Engineer: A lone phenylalanine sits among the mostly polar side chains of this site. The target is a bacterial DUF302 domain-containing protein: MFAITVDMNMSVEQAIAQLRQSLQKEKMGIVSEIDFQATMKEKLNHSIPPYFLLGICGPGYAKRVIDADPDMGALLPCSCAVFETSTGKSRIAIQHPDVVAAQTDKADIKAAMKEALEALQRVAVELRG

The starting design is a minibinder of 87 residues: NKLMDKKNAKMLKKEEKKAKKLAKKFKDPEHRKKFENFFKNLKITVIDSFKSAKRQGASAETLQYKIDRGEKAFKSFFAQYEQKYLN

Here is the predicted structure of the unmutated complex.
Amino acid sequence: MFAITVDMNMSVEQAIAQLRQSLQKEKMGIVSEIDFQATMKEKLNHSIPPYFLLGICGPGYAKRVIDADPDMGALLPCSCAVFETSTGKSRIAIQHPDVVAAQTDKADIKAAMKEALEALQRVAVELRG
Amino acid sequence: NKLMDKKNAKMLKKEEKKAKKLAKKFKDPEHRKKFENFFKNLKITVIDSFKSAKRQGASAETLQYKIDRGEKAFKSFFAQYEQKYLN
């Protein structure tokens, strides 16, 4: 399993706002954003529904990962997609921390990712209502 | 695009004014705090969405579309909170 997924009965913009608020309670934030719909239209003249690629970071978790192995920065920040599934509905797909944990034998990184997983599971429960 | 920047700023200013007026109608401080906090996060999201489209080279037409989506997101949010917490 590479993603924790949540279906939302709201626009992509509202879903991202809820995600941001829920992440803040877990000392995490959105640190990057790519408007993929705009990218597809401008670069390929291809129309898709709203789709955002986000970078999610808990600085405390990121510090522990990078301190243990600076090469692991290639896997950060954790990816999250938020996209329209139908009018007024959206879906959030957050990269599962096991994706990062599986790339190393370092106990410090595995522990940080286990804690990040627990935090993101609480976020998902809150978003689901 | 300087014109689109102005249009987005005007939309945000209008929605912020509406949010301030509506916030005063919530008698329960907890409901007011939830409303104000979500508005803050939605405002950040709308600003970042517009900036991201600009970084991708979006046309004026695409930027106008993004402004319209932001406006609709605010309207939907206001309507939901009015319906849920105000009589």

How do they meet?

Analyst: Every structure here is computed, and each rise or fall in binding is a prediction that no measurement has confirmed. The binder's second helix lies across the target helix bearing E13, A17 and R20, passes that phenylalanine, F52, and reaches the strand from E33 to D35. Its third helix meets the target's E13, Q14, D35, Q37, E42 and E84. Each mutant is compared with the parent, the best binder so far, and mutations always name binder residues.

Engineer: Does A53->M improve binding to the target?

Analyst: No, predicted binding is far worse. The binder's A53, in the second helix, only grazes the target's D35 and A38. Methionine presses against them, and despite new contacts elsewhere, the binder's S52 and R55 lose backbone hydrogen bonds to the target's D35 and E33. The larger side chain may prise the helix off the strand. Alanine stays.

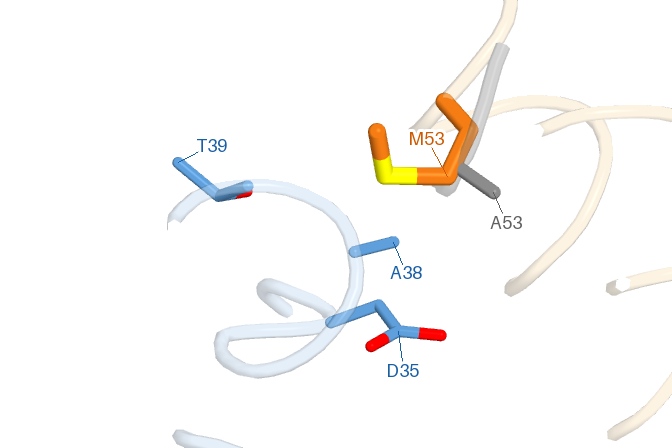
A53->M near target D35, A38 and T39, with the old side chain gray, the new one orange and target residues blue. Only one of the repeated predictions is pictured each time, with dashes for its possible hydrogen bonds; the text follows the consensus of the predictions, so the two can differ.

Engineer: Should I expect D48->E to leave binding intact, or change it?

Analyst: Expect it to stay about the same. The binder's D48, in the second helix, forms a salt bridge with the target's R20 but sits near the like-charged E33. Glutamate gives up the bridge and rests against E33, so that bridge seems dispensable. The parent is unchanged.

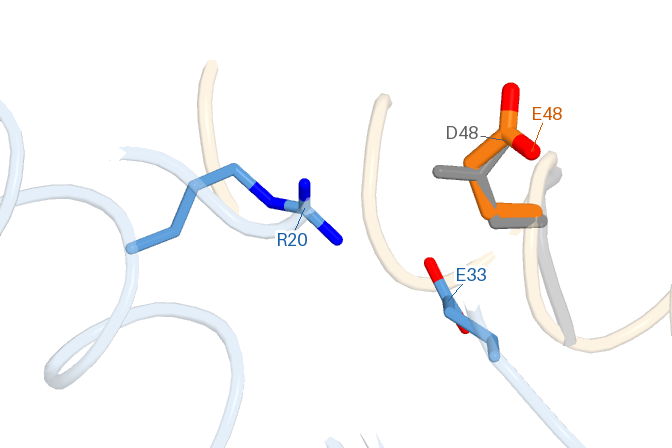
D48->E with target R20 and E33.

Engineer: Does S49->N bring about stronger binding than the parent's?

Analyst: Yes, stronger binding is predicted. Serine and asparagine both lie against the target's F52 from the second helix. Elsewhere, the binder's T45 and A73 gain contact with the target's A17 and E13, while its N41 leaves R20. The larger amide may seat the helices better, though the contacts give no clear cause. This mutant becomes the parent.

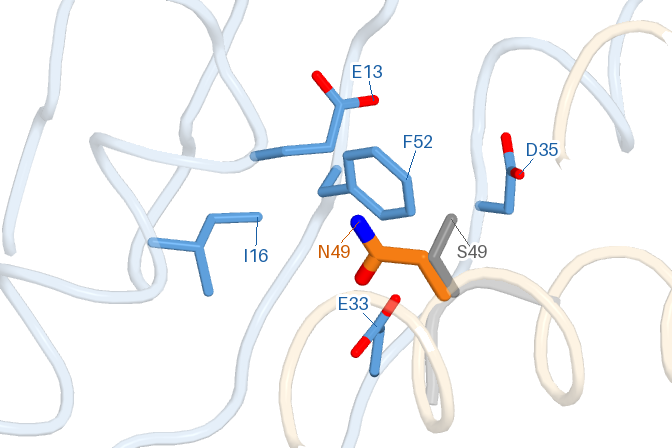
S49->N with target F52, I16, E33 and D35.

Engineer: Does F77->V weaken or strengthen binding?

Analyst: Neither; the prediction is steady. The binder's F77, in the third helix, hardly reaches the target's Q14. Valine settles against Q14 while the binder's F38 loses touch with it, perhaps an even trade. The parent keeps F77.

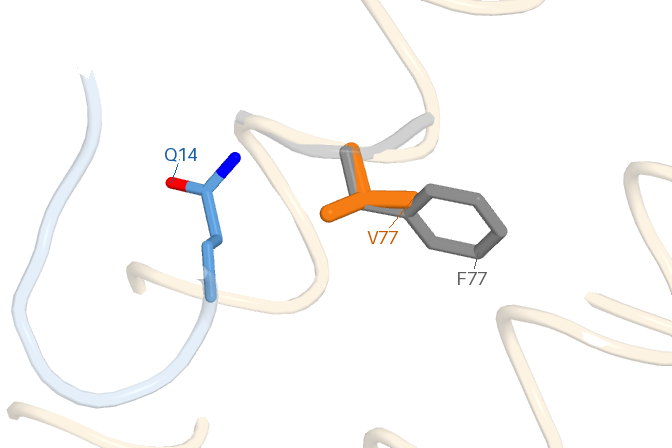
F77->V beside target Q14.

Engineer: What happens to binding in the K66->Y mutant?

Analyst: It is predicted to drop sharply. From the third helix, the binder's K66 makes a salt bridge with the target's D35 and a hydrogen bond with Q37. Tyrosine cannot supply that charge, but the modelled pose is too uncertain to say what it does instead. Lysine stays.

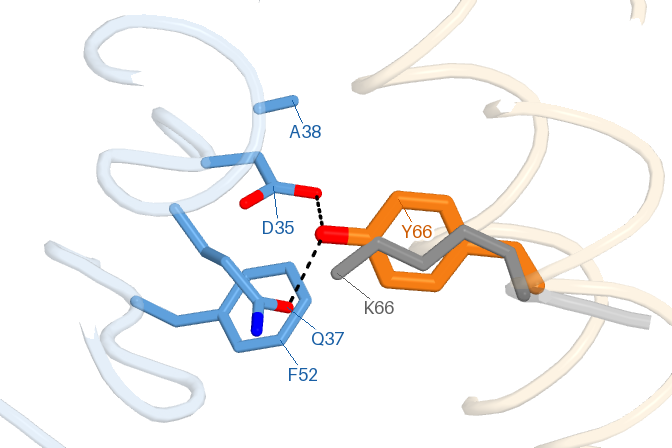
K66->Y with target D35, Q37, A38 and F52.

Engineer: Does D48->E + S52->T improve binding?

Analyst: Yes, in the prediction, and the pair enters the parent. The binder's E48 drops the salt bridge and only skims the target's R20 and E33. One turn along, the binder's S52 touches E33 and hydrogen-bonds to the backbone of E33 and D35; threonine bonds to E33 and spreads its contact over E33, I34 and D35. The binder's Q56 shifts toward D35 too. Threonine's extra methyl may fit the strand well, but it never appears without E48, so the credit belongs to the pair.

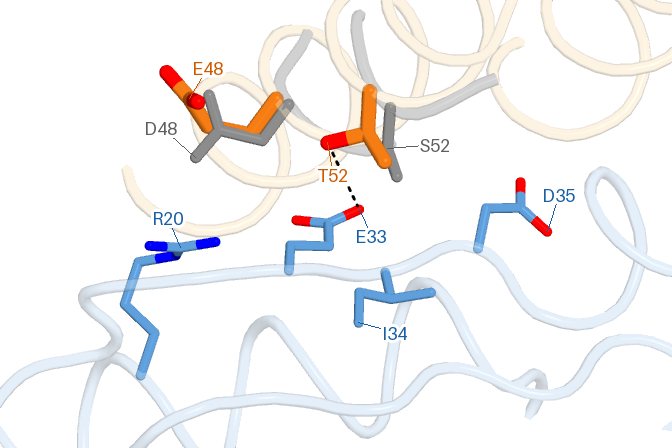
D48->E + S52->T with target R20, E33, I34 and D35.

Engineer: Should I expect R69->W to preserve binding, or change it?

Analyst: Expect a large change for the worse. The binder's R69, in the third helix, lies against the target's E13 and P50 and forms salt bridges with E13 and E84. Tryptophan keeps the packing without the bridges, which suggests that bulk cannot replace positive charge here. Arginine stays.

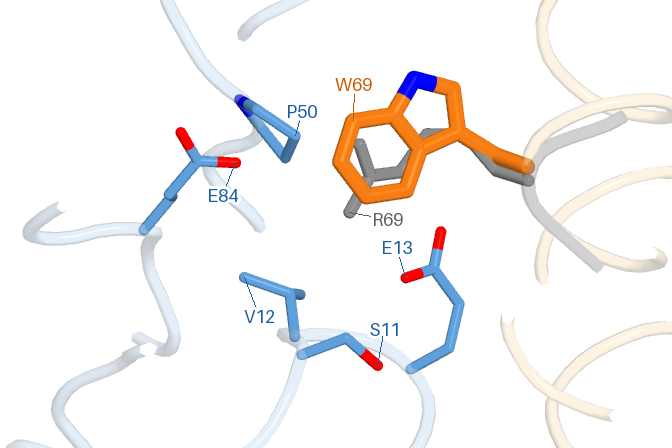
R69->W with target E13, P50 and E84.

Engineer: Does Y65->D give stronger binding than the parent's?

Analyst: No, predicted binding roughly matches it. The binder's Y65, in the third helix, leans on the target's Q37 and hydrogen-bonds to it. The short aspartate scarcely gets there, so that contact appears to matter little. The parent keeps tyrosine.

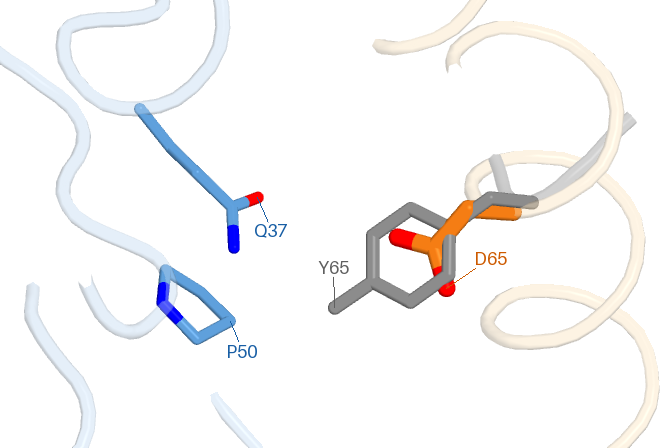
Y65->D with target Q37 and P50.

Engineer: Does T52->D weaken or strengthen binding?

Analyst: It weakens predicted binding greatly. The binder's T52 hydrogen-bonds to the target's E33. Aspartate still touches E33 and I34 and bonds to the backbone of D35, but it puts a negative charge beside E33, and the binder's R69 loses its bridge to the target's E84. Repulsion from this acidic strand is the likely cause. Threonine stays.

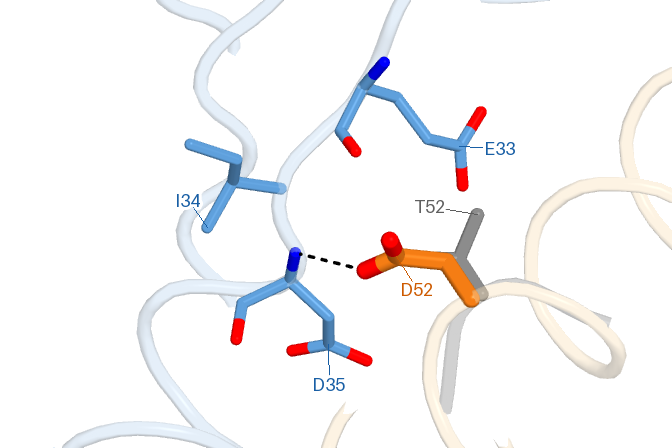
T52->D with target E33, I34 and D35.

Engineer: What happens to binding with T45->K?

Analyst: It falls steeply in the prediction. The binder's T45, in the second helix, nestles against the target's E13, I16 and A17 and hydrogen-bonds to R20. Lysine gains a salt bridge to E33 but gives up A17 and R20, and the binder's F38 and N41 also come away from A17. A new charge pair apparently cannot repay the lost close fit, so T45 remains.

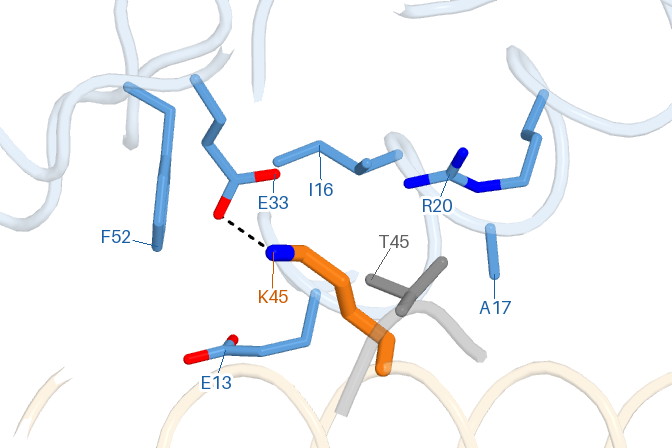
T45->K with target E13, I16, A17, R20 and E33.

Engineer: Does K66->Q improve binding?

Analyst: No, computed binding is much worse. Glutamine hydrogen-bonds to the target's D35, but lysine's salt bridge there and its bond to Q37 are gone. A new bond from the binder's S59 to the target's E42 does not compensate. Taken with the tyrosine mutant, this points to a need for positive charge. K66 is retained.

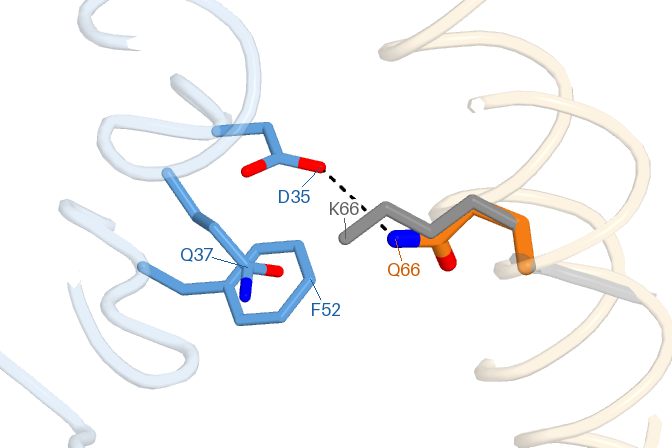
K66->Q with target D35, Q37 and F52.

Engineer: Should I expect F77->T to leave binding intact, or change it?

Analyst: Expect a change for the better. Where phenylalanine only brushes the target's Q14, threonine makes a hydrogen bond. Valine has much the same shape and leaves the prediction level, so the hydroxyl probably makes the difference. T77 joins the parent.

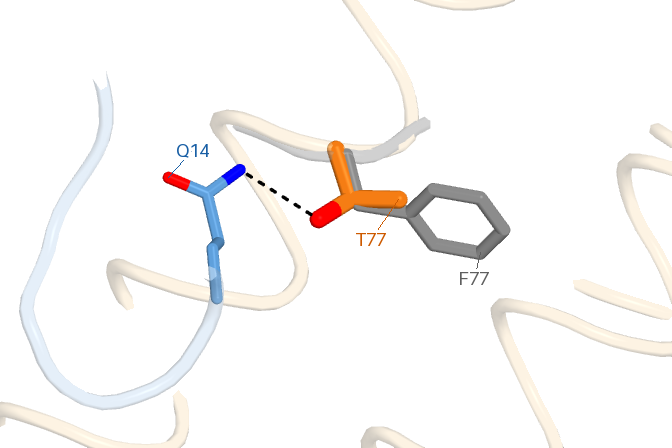
F77->T beside target Q14.

Engineer: Does Q56->R bring about stronger binding than the parent's?

Analyst: No, predicted binding weakens. Late in the second helix, the binder's Q56 rests on the target's D35 and hydrogen-bonds to its backbone and to T39. Arginine loses these contacts and ends up near the target's positive K43, while the binder's T52 slips off I34. A neutral amide seems the better match, and it stays.

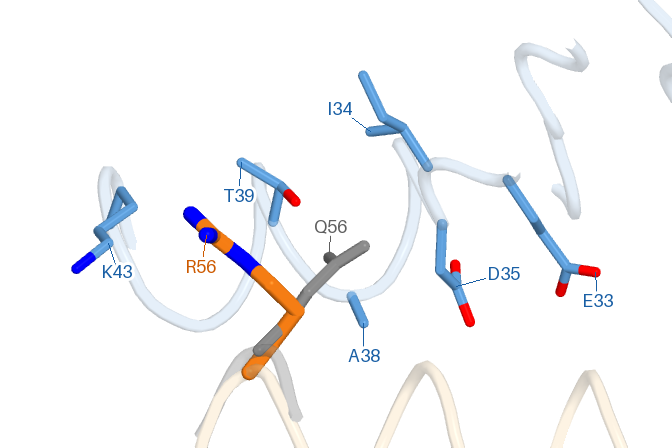
Q56->R with target I34, D35, T39 and K43.

Engineer: Does R55->Y weaken or strengthen binding?

Analyst: Neither; computed binding holds about level. In this parent, the second helix's R55 has only a glancing contact with the target's E33, and tyrosine finds no lasting partner. There is probably little to lose here. The parent keeps R55.

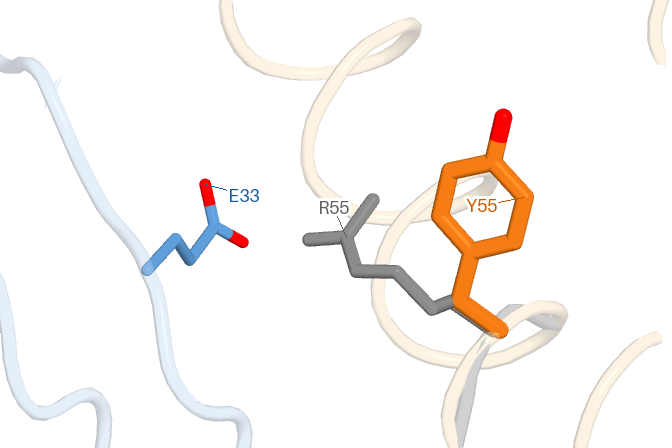
R55->Y near target E33.

Engineer: What happens to binding in the R69->E mutant?

Analyst: It is predicted to go down. Arginine's salt bridges to the target's E13 and E84 give way to a like charge near E13, and the binder's A73 loses contact with E13. This again suggests that the acidic patch wants a cation, though the contacts don't explain why tryptophan costs more. R69 stays.

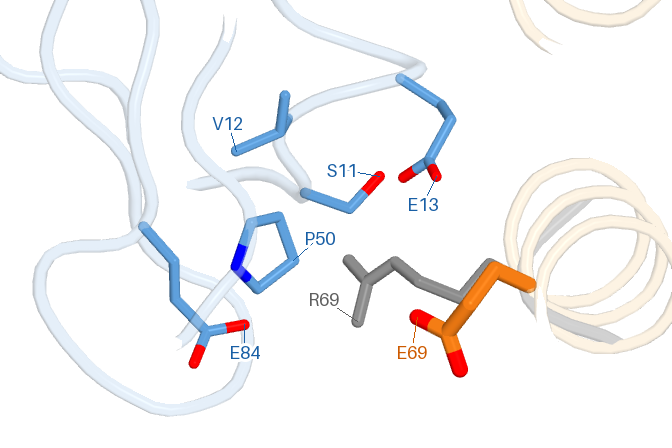
R69->E with target E13, P50 and E84.

Engineer: Does Y65->D improve binding now that the parent carries T77?

Analyst: No, the prediction is again roughly neutral. Tyrosine's hydrogen bond and packing with the target's Q37 disappear, and aspartate makes no stable contact. The position looks tolerant in either background. The parent is unchanged.

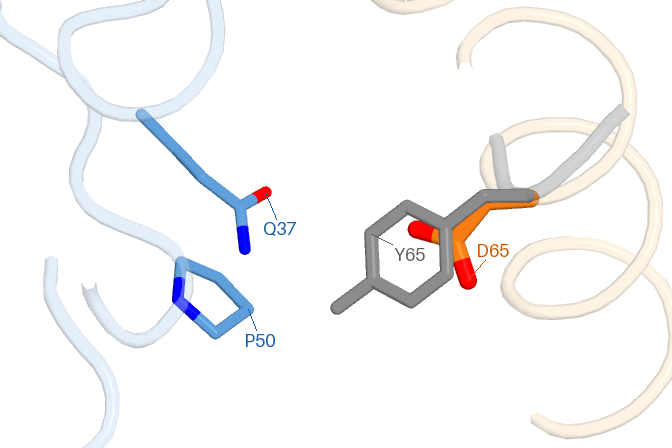
Y65->D with target Q37 and P50.

Engineer: Should I expect S76->R to preserve binding, or change it?

Analyst: Expect it to be preserved. The binder's S76, in the third helix, is almost out of reach of the target's Q14. Arginine touches Q14 and G88 and hydrogen-bonds to the backbone of the target's N9 and G88. Pinning a long, flexible side chain may cost as much as those contacts return. Serine stays.

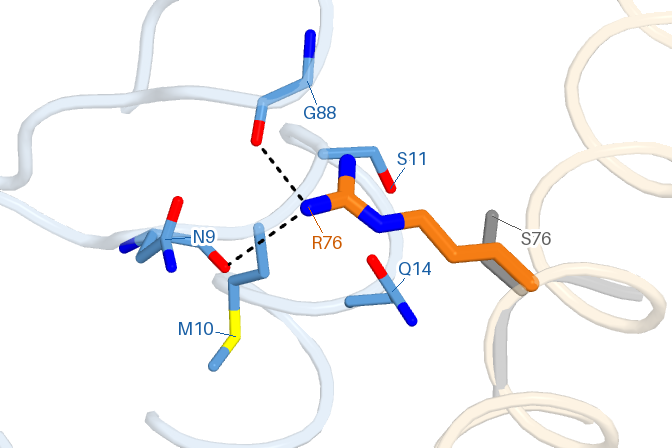
S76->R with target N9, Q14 and G88.

Engineer: Does L42->W give stronger binding than the parent's?

Analyst: No, predicted binding is far weaker. The binder's L42, in the second helix, fits against the target's E13 and A17. Tryptophan trades E13 for Q14, and the binder's F38, A73 and Q80 lose contacts with the target's A17, E13 and Q14, respectively. Despite gains along the strand, the ring probably crowds this stretch. Leucine stays.

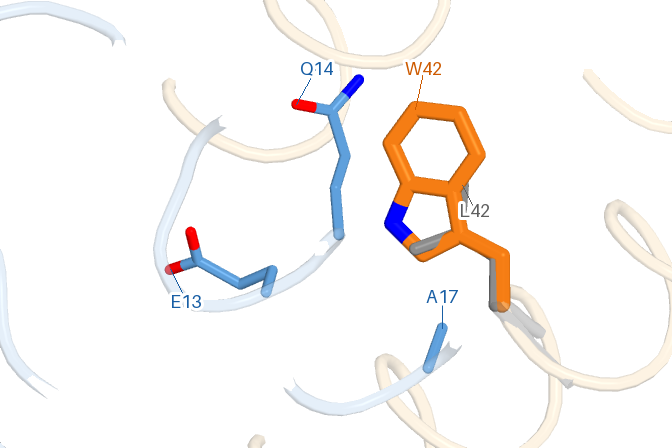
L42->W with target E13, Q14 and A17.

Engineer: Which design comes out best overall?

Analyst: The one carrying D48->E + S49->N + S52->T + F77->T. It has a confidently modelled interface and is predicted to bind far better than the start: NKLMDKKNAKMLKKEEKKAKKLAKKFKDPEHRKKFENFFKNLKITVIENFKTAKRQGASAETLQYKIDRGEKAFKSTFAQYEQKYLN

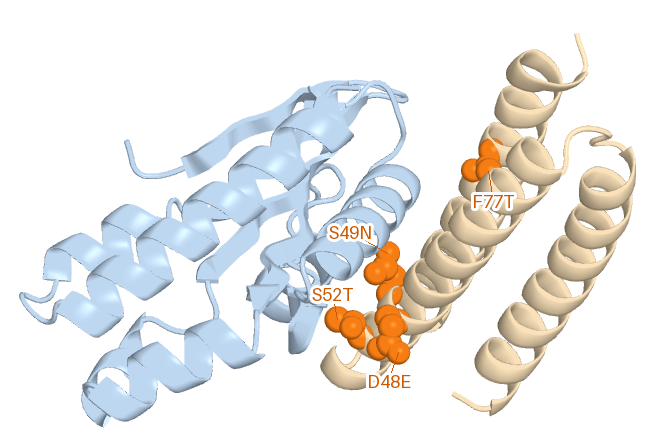
The whole final complex, with the target pale blue, the binder pale orange and the side chains that differ from the start as orange spheres.

Engineer: So what does this target want from a binder?

Analyst: The predictions favor positive charge at binder positions 66 and 69: lysine facing the target's D35, and arginine between its E13 and E84. Along the second helix they favor a close fit, with L42 and T45 against the target's E13 and A17, N49 against its F52, and a small A53 beside its A38. Neutral polar side chains suit the rest: T52, introduced with E48, on the target's acidic strand, Q56 at its D35 and T39, and T77 at its Q14.

They disfavor bulk at binder positions 42 and 53, lysine at 45, aspartate at 52, arginine at 56, and any loss of charge at 66 or 69. Positions 48, 55, 65 and 76 tolerate the substitutions tried, so a contact that looks good in a model does not always add predicted binding.